# Changing a minibinder against the HrcA C-terminal domain-containing protein

The target is the heat-inducible transcription repressor HrcA C-terminal domain-containing protein from Candidatus Parcubacteria bacterium.

Target sequence: MLTKRQEEILKKLIEDYVKLATPISSEFFEKRHKIGISPPTIRLEFQKLTQQGFLEKPYISSGRIPTDKGYRYFVDNLLEEKIFEIEKLIEEKVEEELKFLQNLMKSLAQISKSLILSYLKKEKMVLKEGWEEILKEPEFLNKESVFKFLDFLEEFEGEIEKLKLNSGIKIYIGKENPLKAGKDFTLIVSRMKILNKEGIFALFGPTRMDYNRNIGLIKSLRRYFEKTCQRRS

Starting minibinder: MLLKKLKEVLKILDKLVDNEDSSNYEKEMFKLFTILEWIMEEAQDNDDDKEEVKKLYEEIKEEFPEEWDIFEKEKKKKKKK

Here is the predicted structure of the unmutated complex.
């Protein structure tokens, strides 16, 4: 499908764009990465990746940005998940379970630069943390994007009981989202026992997301809650 | 729709005030009031909840008067430079 060169270029371009939020030119890419490929060859590979639907130009004369298909390819084929020790995010023992969960969620939101939502099924309780983090992102400088994101959260909360989540982690990138208001965002969602309670954990952000970090974070969180739930009797 | 958005922003404001961190407080308040103003402007053009949105918006300004004054001053500076 993609050559190893094309995969390396796509991976590095995604990593640059996630960090910089600016379309990536072939000249900038060459100077930044020094991968032993001439600028004309990099430009040609950018054009090929664009024709294949992994990259696009947001406007005439711009550099390239990843498409939803580009991010999906990254998640499925190029992912290098970061591993987190969730125990180290818990600096103080907190007696009240709700306060403990909120503090953990604040830490997770800071690390992920994302909005974090926990749903406790029995209590029918929704907790959200990370507005400070998500509102800093360049995607949230304009009214349309902010309103779409608020619509997305409203739709998610209204549909949360209807989500068909199995034991795994679901990653919905842009247009893959089953919710109408989610087409411009990424949702990473998992059914999870949160403090021994049946629940749903969700992470919301722009498609320009560090997938290595955020997918790794949620997998690490799942493992942490599974450990603390499964005690030797 | 717009009323739900405004109520969500109010929840964020309440939480921010309760857990004030001076390092980012004014910047976050400015952003949140910007979003409130966008909601109010949208309601003027689409009036399903217009009167309720207007009423709640005015109540928010009364609840956070110092923050609203800072927002208006900063907004005027950006407009007139």
């Amino acid at each position: 499908m993609l050559t190893k060169r094309q995969e390396e270029i796509l991976k590095k371009l995604i990593e640059d764009y996630v960090k910089l939020a600016t379309p990536i030119s072939s000249e900038f890419f060459e100077k930044r990465h020094k991968i032993g490929i001439s600028p004309p060859t990099i430009r040609l590979e950018f054009q090929k990746l664009t024709q294949q639907g992994f990259l696009e130009k947001p406007y005439i004369s711009s550099g390239r940005i990843p498409t939803d298909k580009g991010y999906r390819y990254f998640v499925d084929n190029l992912l290098e998940e970061k591993i987190f020790e969730i125990e180290k995010l818990i600096e103080e023992k907190v007696e009240e379970e709700l306060k403990f969960l909120q503090n953990l969620m604040k830490s997770l939101a800071q690390i992920s630069k994302s909005l974090i939502l926990s749903y406790l099924k029995k209590e029918k309780m929704v907790l959200k943390e990370g507005w400070e983090e998500i509102l800093k992102e360049p995607e949230f400088l304009n009214k349309e994007s902010v309103f779409k994101f608020l619509d997305f959260l409203e739709e998610f909360e209204g549909e949360i009981e209807k989500l068909k989540l199995n034991s795994g982690i679901k990653i919905y990138i842009g247009k893959e989202n089953p919710l109408k208001a989610g087409k411009d965002f990424t949702l990473i969602v998992s059914r999870m026992k949160i403090l021994n309670k049946e629940g749903i954990f969700a992470l919301f952000g722009p498609t320009r997301m560090d997938y290595n970090r955020n997918i790794g974070l949620i997998k690490s969180l799942r493992r942490y809650f599974e450990k603390t739930c499964q005690r030797r009797s | 729709m717009l009323l739900k958005k405004l109520k969500e922003v109010l929840k964020i404001l309440d939480k921010l005030v309760d857990n004030e961190d001076s390092s980012n407080y004014e910047k976050e308040m400015f952003k949140l009031f910007t979003i409130l103003e966008w909601i109010m402007e949208e309601a003027q053009d689409n009036d399903d909840d217009k009167e309720e949105v207007k009423k709640l918006y005015e109540e928010i300004k009364e609840e956070f008067p110092e923050e609203w004054d800072i927002f208006e001053k900063e907004k005027k500076k950006k407009k007139k430079k």

Every structure and binding outcome here comes from computation, not experiment.

## E28V

What does valine do at position 28, in the binder's second helix? Predicted affinity increases. Glu28 only grazes the target's Glu132, whereas Val28 rests against it, probably helped by losing a negative charge beside an acidic residue. This candidate becomes the working design.

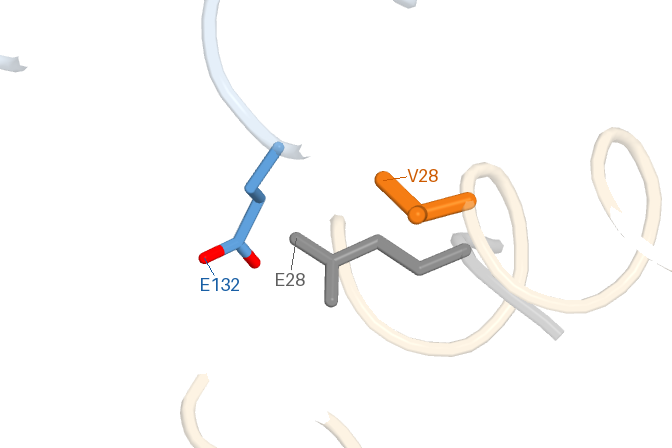
E28V beside target Glu132, with the old side chain gray, the new one orange and target residues blue. Dashes in these pictures mark polar contacts in a single prediction; the text goes by what most predictions agree on, which may be fewer bonds.

## L2I and E8S

How do L2I and E8S fare in the first helix? They are expected to hurt. Ile2 sits more snugly on target Phe147, but Ser8 gives up glutamate's salt bridge to target Lys128 and hardly reaches Leu150. That loss may outweigh the gain, and neither change stays.

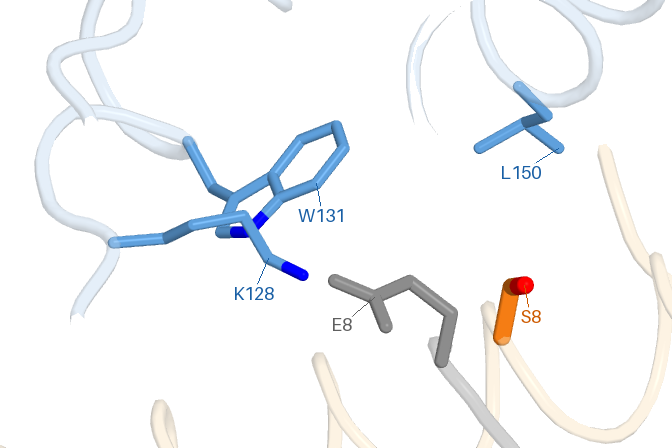
E8S with target Lys128, Trp131 and Leu150.

## K4R and E8Y

What about tyrosine at position 8, alongside K4R? The modelled interface improves. Arg4 preserves the salt bridge to target Glu154. Tyr8 gives up the bridge to target Lys128 but lies against Trp131 and Leu150, and replaces a like-charge encounter with Glu157 by a hydrogen bond. Tyrosine's contribution is not isolated, and both changes carry forward.

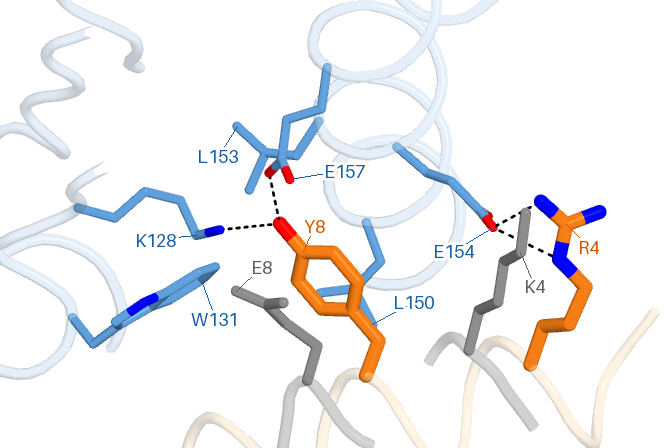
E8Y and K4R with target Lys128, Trp131, Leu150, Glu154 and Glu157.

## K15P and K31R

What follows from K15P with K31R? Predicted affinity decreases, so both lysines stay. Arg31 still engages target Leu135 and Phe140, but Pro15 loses the salt bridge to target Glu129 and the hydrogen bond to Lys128's backbone. Proline may also distort the first helix.

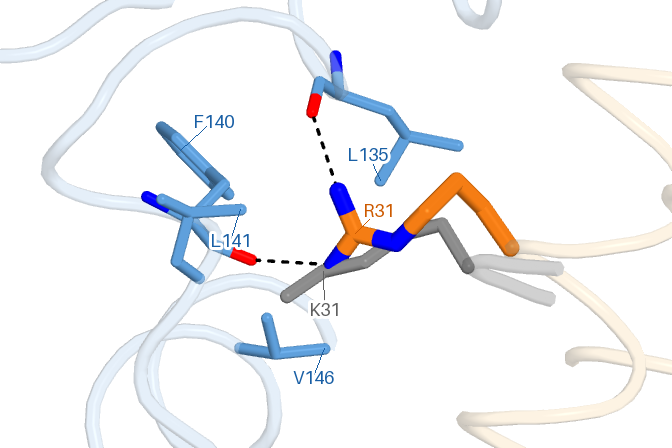
K31R with target Leu135, Phe140, Leu141 and Val146.

## V9I and I39T

How does the complex respond to V9I and I39T? The pair is predicted to destabilize it greatly and is dropped. Ile9 gains contact with target Leu150, while Thr39 nearly loses isoleucine's hold on target Phe147. A polar side chain plausibly suits that aromatic ring poorly.

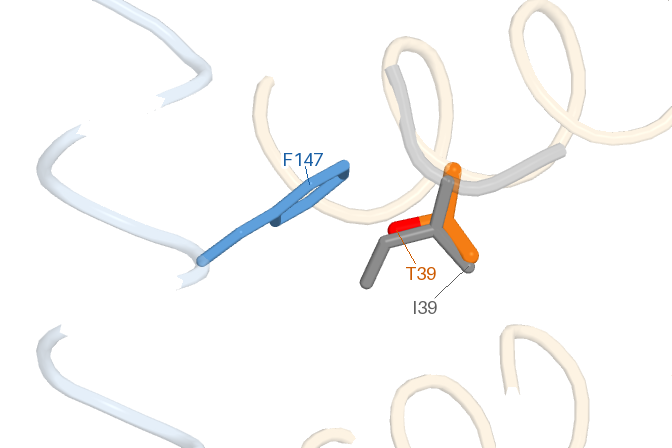
I39T beside target Phe147.

## W38Y

Can tyrosine stand in for the binder's Trp38? The predicted effect is strongly negative. Tryptophan spans target Asn142, Lys143, Val146 and Phe147, whereas the tyrosine candidate cannot be placed reliably. The smaller ring probably covers too little of this patch, and Trp38 stays.

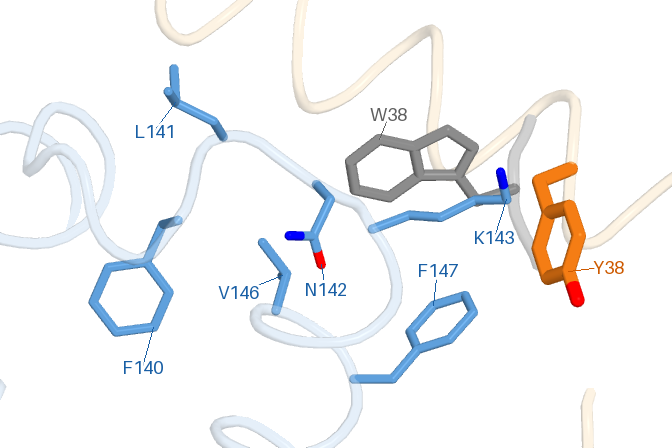
W38Y with target residues including Asn142, Lys143, Val146 and Phe147.

## I12A and K31I

What happens when I12A accompanies K31I? The modelled interface deteriorates sharply. Ala12 still meets target Trp131, but Ile31 trades lysine's contacts with target Leu135 and Phe140 for Glu132. The binder shifts, and its Lys15 lets go of target Lys128 and Glu129. Neither change can be blamed alone, and the pair is set aside.

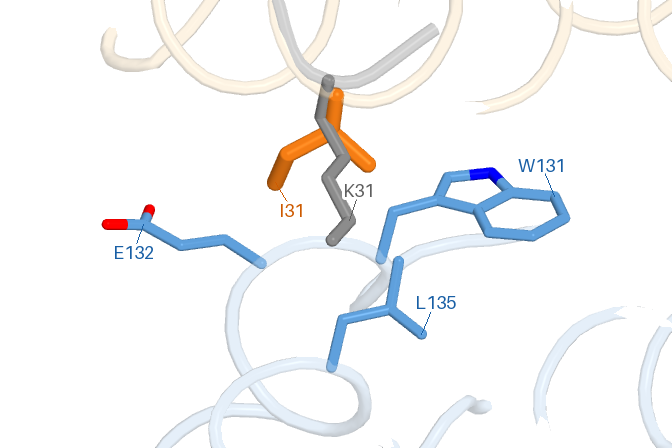
K31I with target Trp131, Glu132 and Leu135, the old binder overlaid on the new pose.

## K31D and I39W

Where do K31D and I39W lead? Predicted affinity decreases steeply, and no dependable binding arrangement emerges. Aspartate cannot donate lysine's hydrogen bond to the backbone of target Phe140, and tryptophan may crowd target Phe147, though both explanations are conjecture. The working design stands.

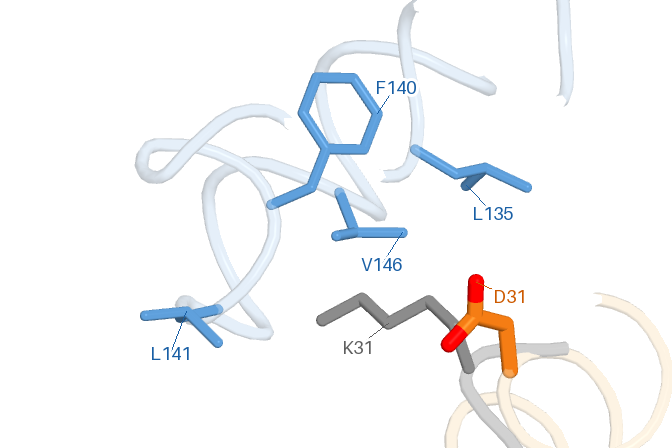
K31D with target Leu135, Phe140, Leu141 and Val146, the variant overlaid on the earlier pose.

## K5P and I39F

And K5P with I39F? These are expected to hurt badly and are discarded. The binder's placement becomes uncertain. Lys5 normally lies along target Phe147 and Leu150 and pairs with Asp151; proline removes that charge and may disrupt the helix. Phe39 could also be too bulky beside target Phe147.

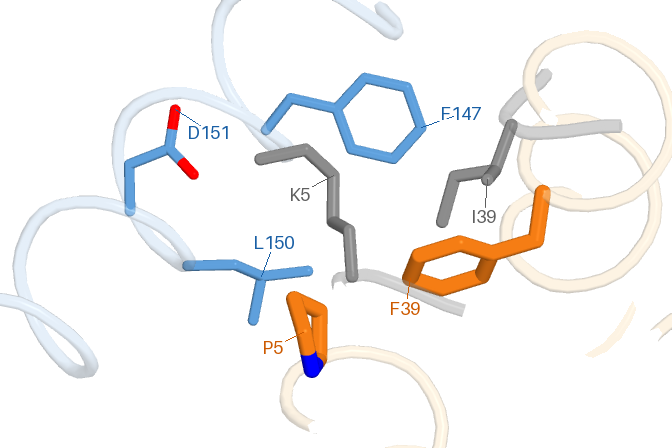
K5P and I39F with target Phe147, Leu150 and Asp151.

## L16K and K31N

What comes of L16K and K31N together? They are predicted to destabilize the complex substantially, so neither is kept. Lys16 only brushes target Glu132, where leucine made firmer contact, and no salt bridge forms. Asn31 retains target Leu135 but loses Phe140, perhaps for lack of reach.

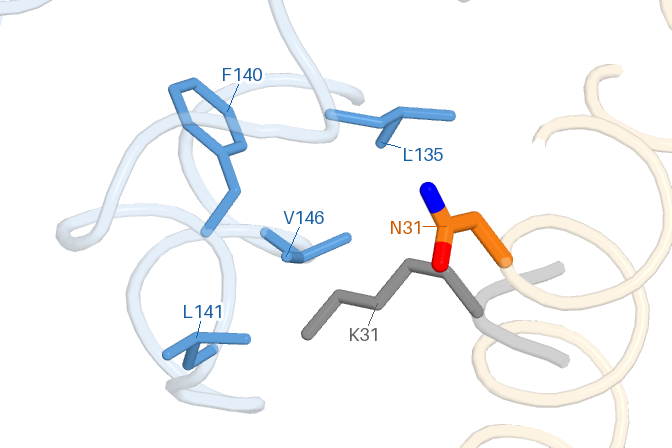
K31N with target Leu135, Phe140, Leu141 and Val146.

## K11E and I12A

How does I12A fare with K11E? The predicted effect is positive. Lys11 has no lasting partner, but Glu11 forms a salt bridge with target Lys128, and Ala12 stays against target Trp131. The new charge pairing may outweigh losses elsewhere, including binder Lys15's hydrogen bond to the target backbone. Both changes join the working design.

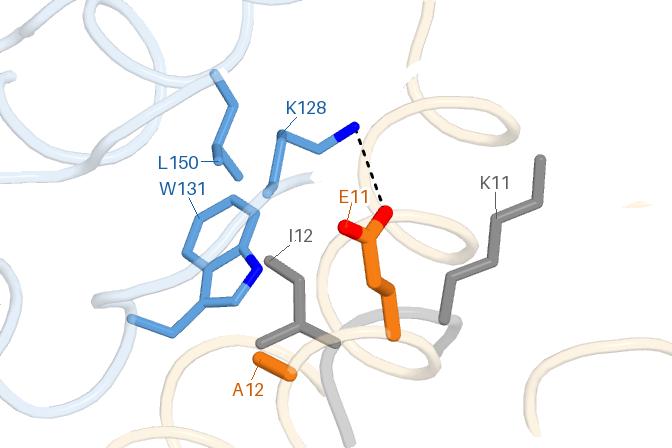
I12A and K11E with target Lys128, Trp131 and Leu150.

## D18E and K27E

What do D18E and K27E bring? Predicted affinity is essentially unchanged, and they are not adopted. Binder position 18 stays off the target, while Glu27 comes only just within reach of target Lys136, probably too loosely for opposite charges to matter.

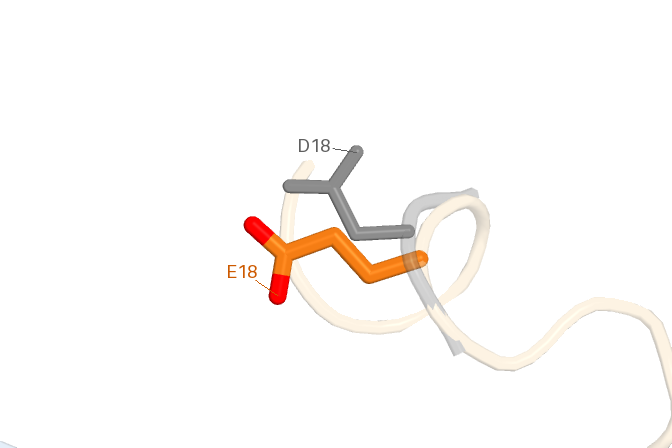
D18E, with no target residue near enough to draw.

## N24S

Does serine at binder position 24 make a difference? The predicted effect is neutral, so Asn24 stays. Ser24 hydrogen-bonds to target Glu132 and leans on Lys136, both of which asparagine merely skims. The contacts do not explain why no benefit follows.

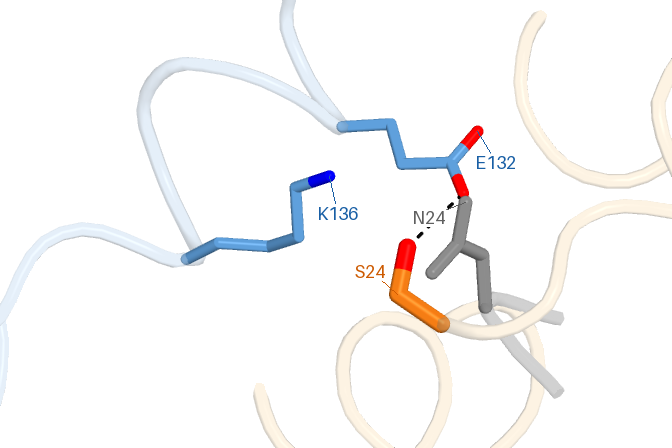
N24S with target Glu132 and Lys136.

## M1S and K77E

What about M1S and K77E, at opposite ends of the binder? The modelled interface holds level, and neither is retained. Position 1 bonds to target Glu154 through its backbone, which serine also supplies. Position 77 has no stable target contact either way.

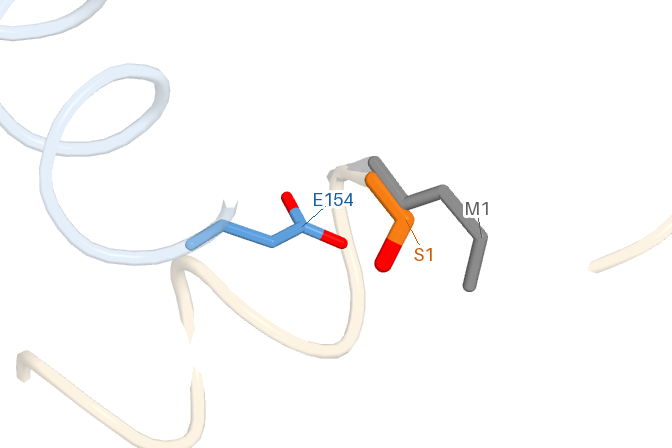
M1S beside target Glu154.

## L10K and I39V

How do L10K and I39V compare with the working design? They are expected neither to help nor to hurt, and are left behind. Position 10 stays out of the interface, and Val39 keeps isoleucine's contact with target Phe147. Valine resembles threonine in shape, hinting that polarity mattered in the I39T candidate, although that also carried V9I.

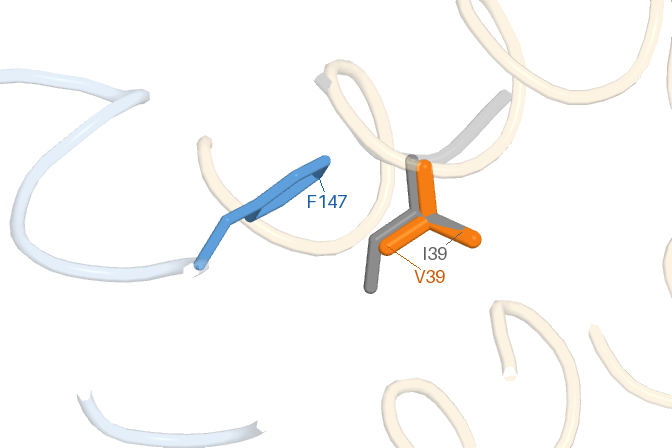
I39V beside target Phe147.

## K31I and I39V

What if I39V is paired with K31I? Predicted affinity stays about level, and the working design is unchanged. Ile31 exchanges the hydrogen bond to target Phe140 for contact with Leu135, while Val39 still meets target Phe147. Ala12 and Ile31 fared very poorly together earlier, so their effect appears to depend on the surrounding sequence.

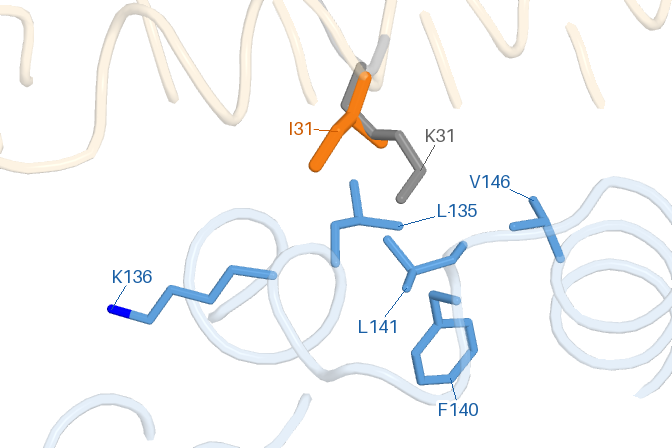
K31I with target Leu135, Lys136, Phe140, Leu141 and Val146.

## M1S and N24G

What results from M1S with N24G? The complex's predicted stability hardly moves, and the pair is not taken up. Ser1 keeps the backbone bond to target Glu154. Gly24 remains faintly in touch with target Lys136 and gives up only a marginal contact with Glu132.

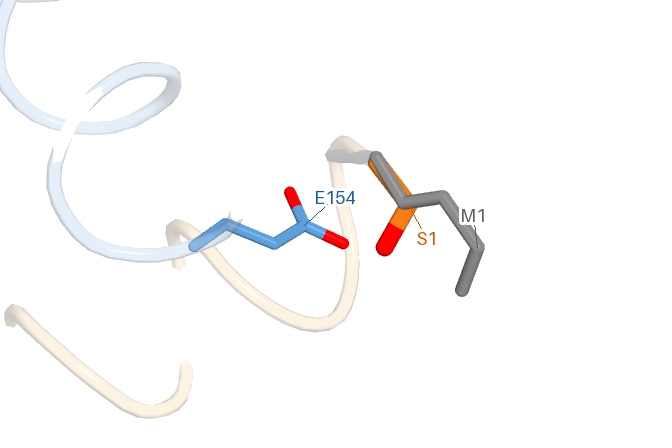
M1S next to target Glu154.

## What the predictions favor

The best design carries K4R, E8Y, K11E, I12A and E28V, and its predicted affinity is far above that of the start.

Final sequence: MLLRKLKYVLEALDKLVDNEDSSNYEKVMFKLFTILEWIMEEAQDNDDDKEEVKKLYEEIKEEFPEEWDIFEKEKKKKKKK

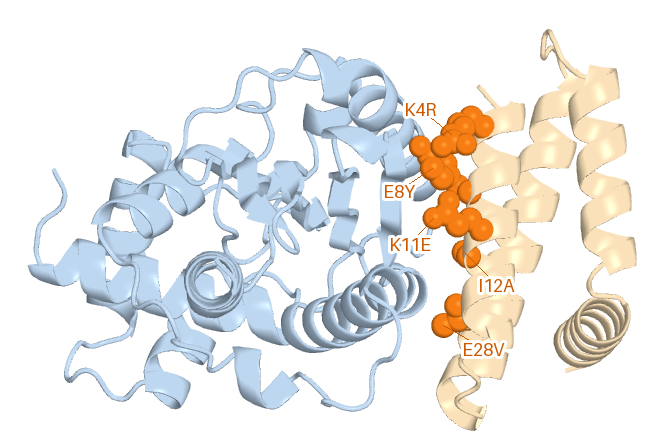
The final complex, with the target pale blue, the binder pale orange and side chains that differ from the start as orange spheres.

The predictions favor covering the target's hydrophobic surface with both of the binder's first two helices. In the first, Tyr8 lies on target Trp131 and Leu150 while hydrogen-bonding to Glu157, and alanine suffices at position 12 alongside Glu11. In the second, Trp38 is the clearest requirement, spanning target Asn142, Lys143, Val146 and Phe147. Binder position 39 suits isoleucine or valine, and position 28 prefers valine to glutamate.

Around that core, the modelled interface pairs opposite charges: binder Arg4, Lys5 and Lys15 meet target Glu157, Asp151 and Glu129, while binder Glu11 and Glu42 meet target Lys128 and Lys143.

The predictions argue against shrinking Trp38 to tyrosine. Less certainly, because the changes came in pairs, they disfavor proline in the first helix, serine at position 8, polar or aromatic residues at 39, and short polar residues at 31. The substitutions tried at binder positions 1, 10, 18, 24, 27 and 77 are expected to offer little either way.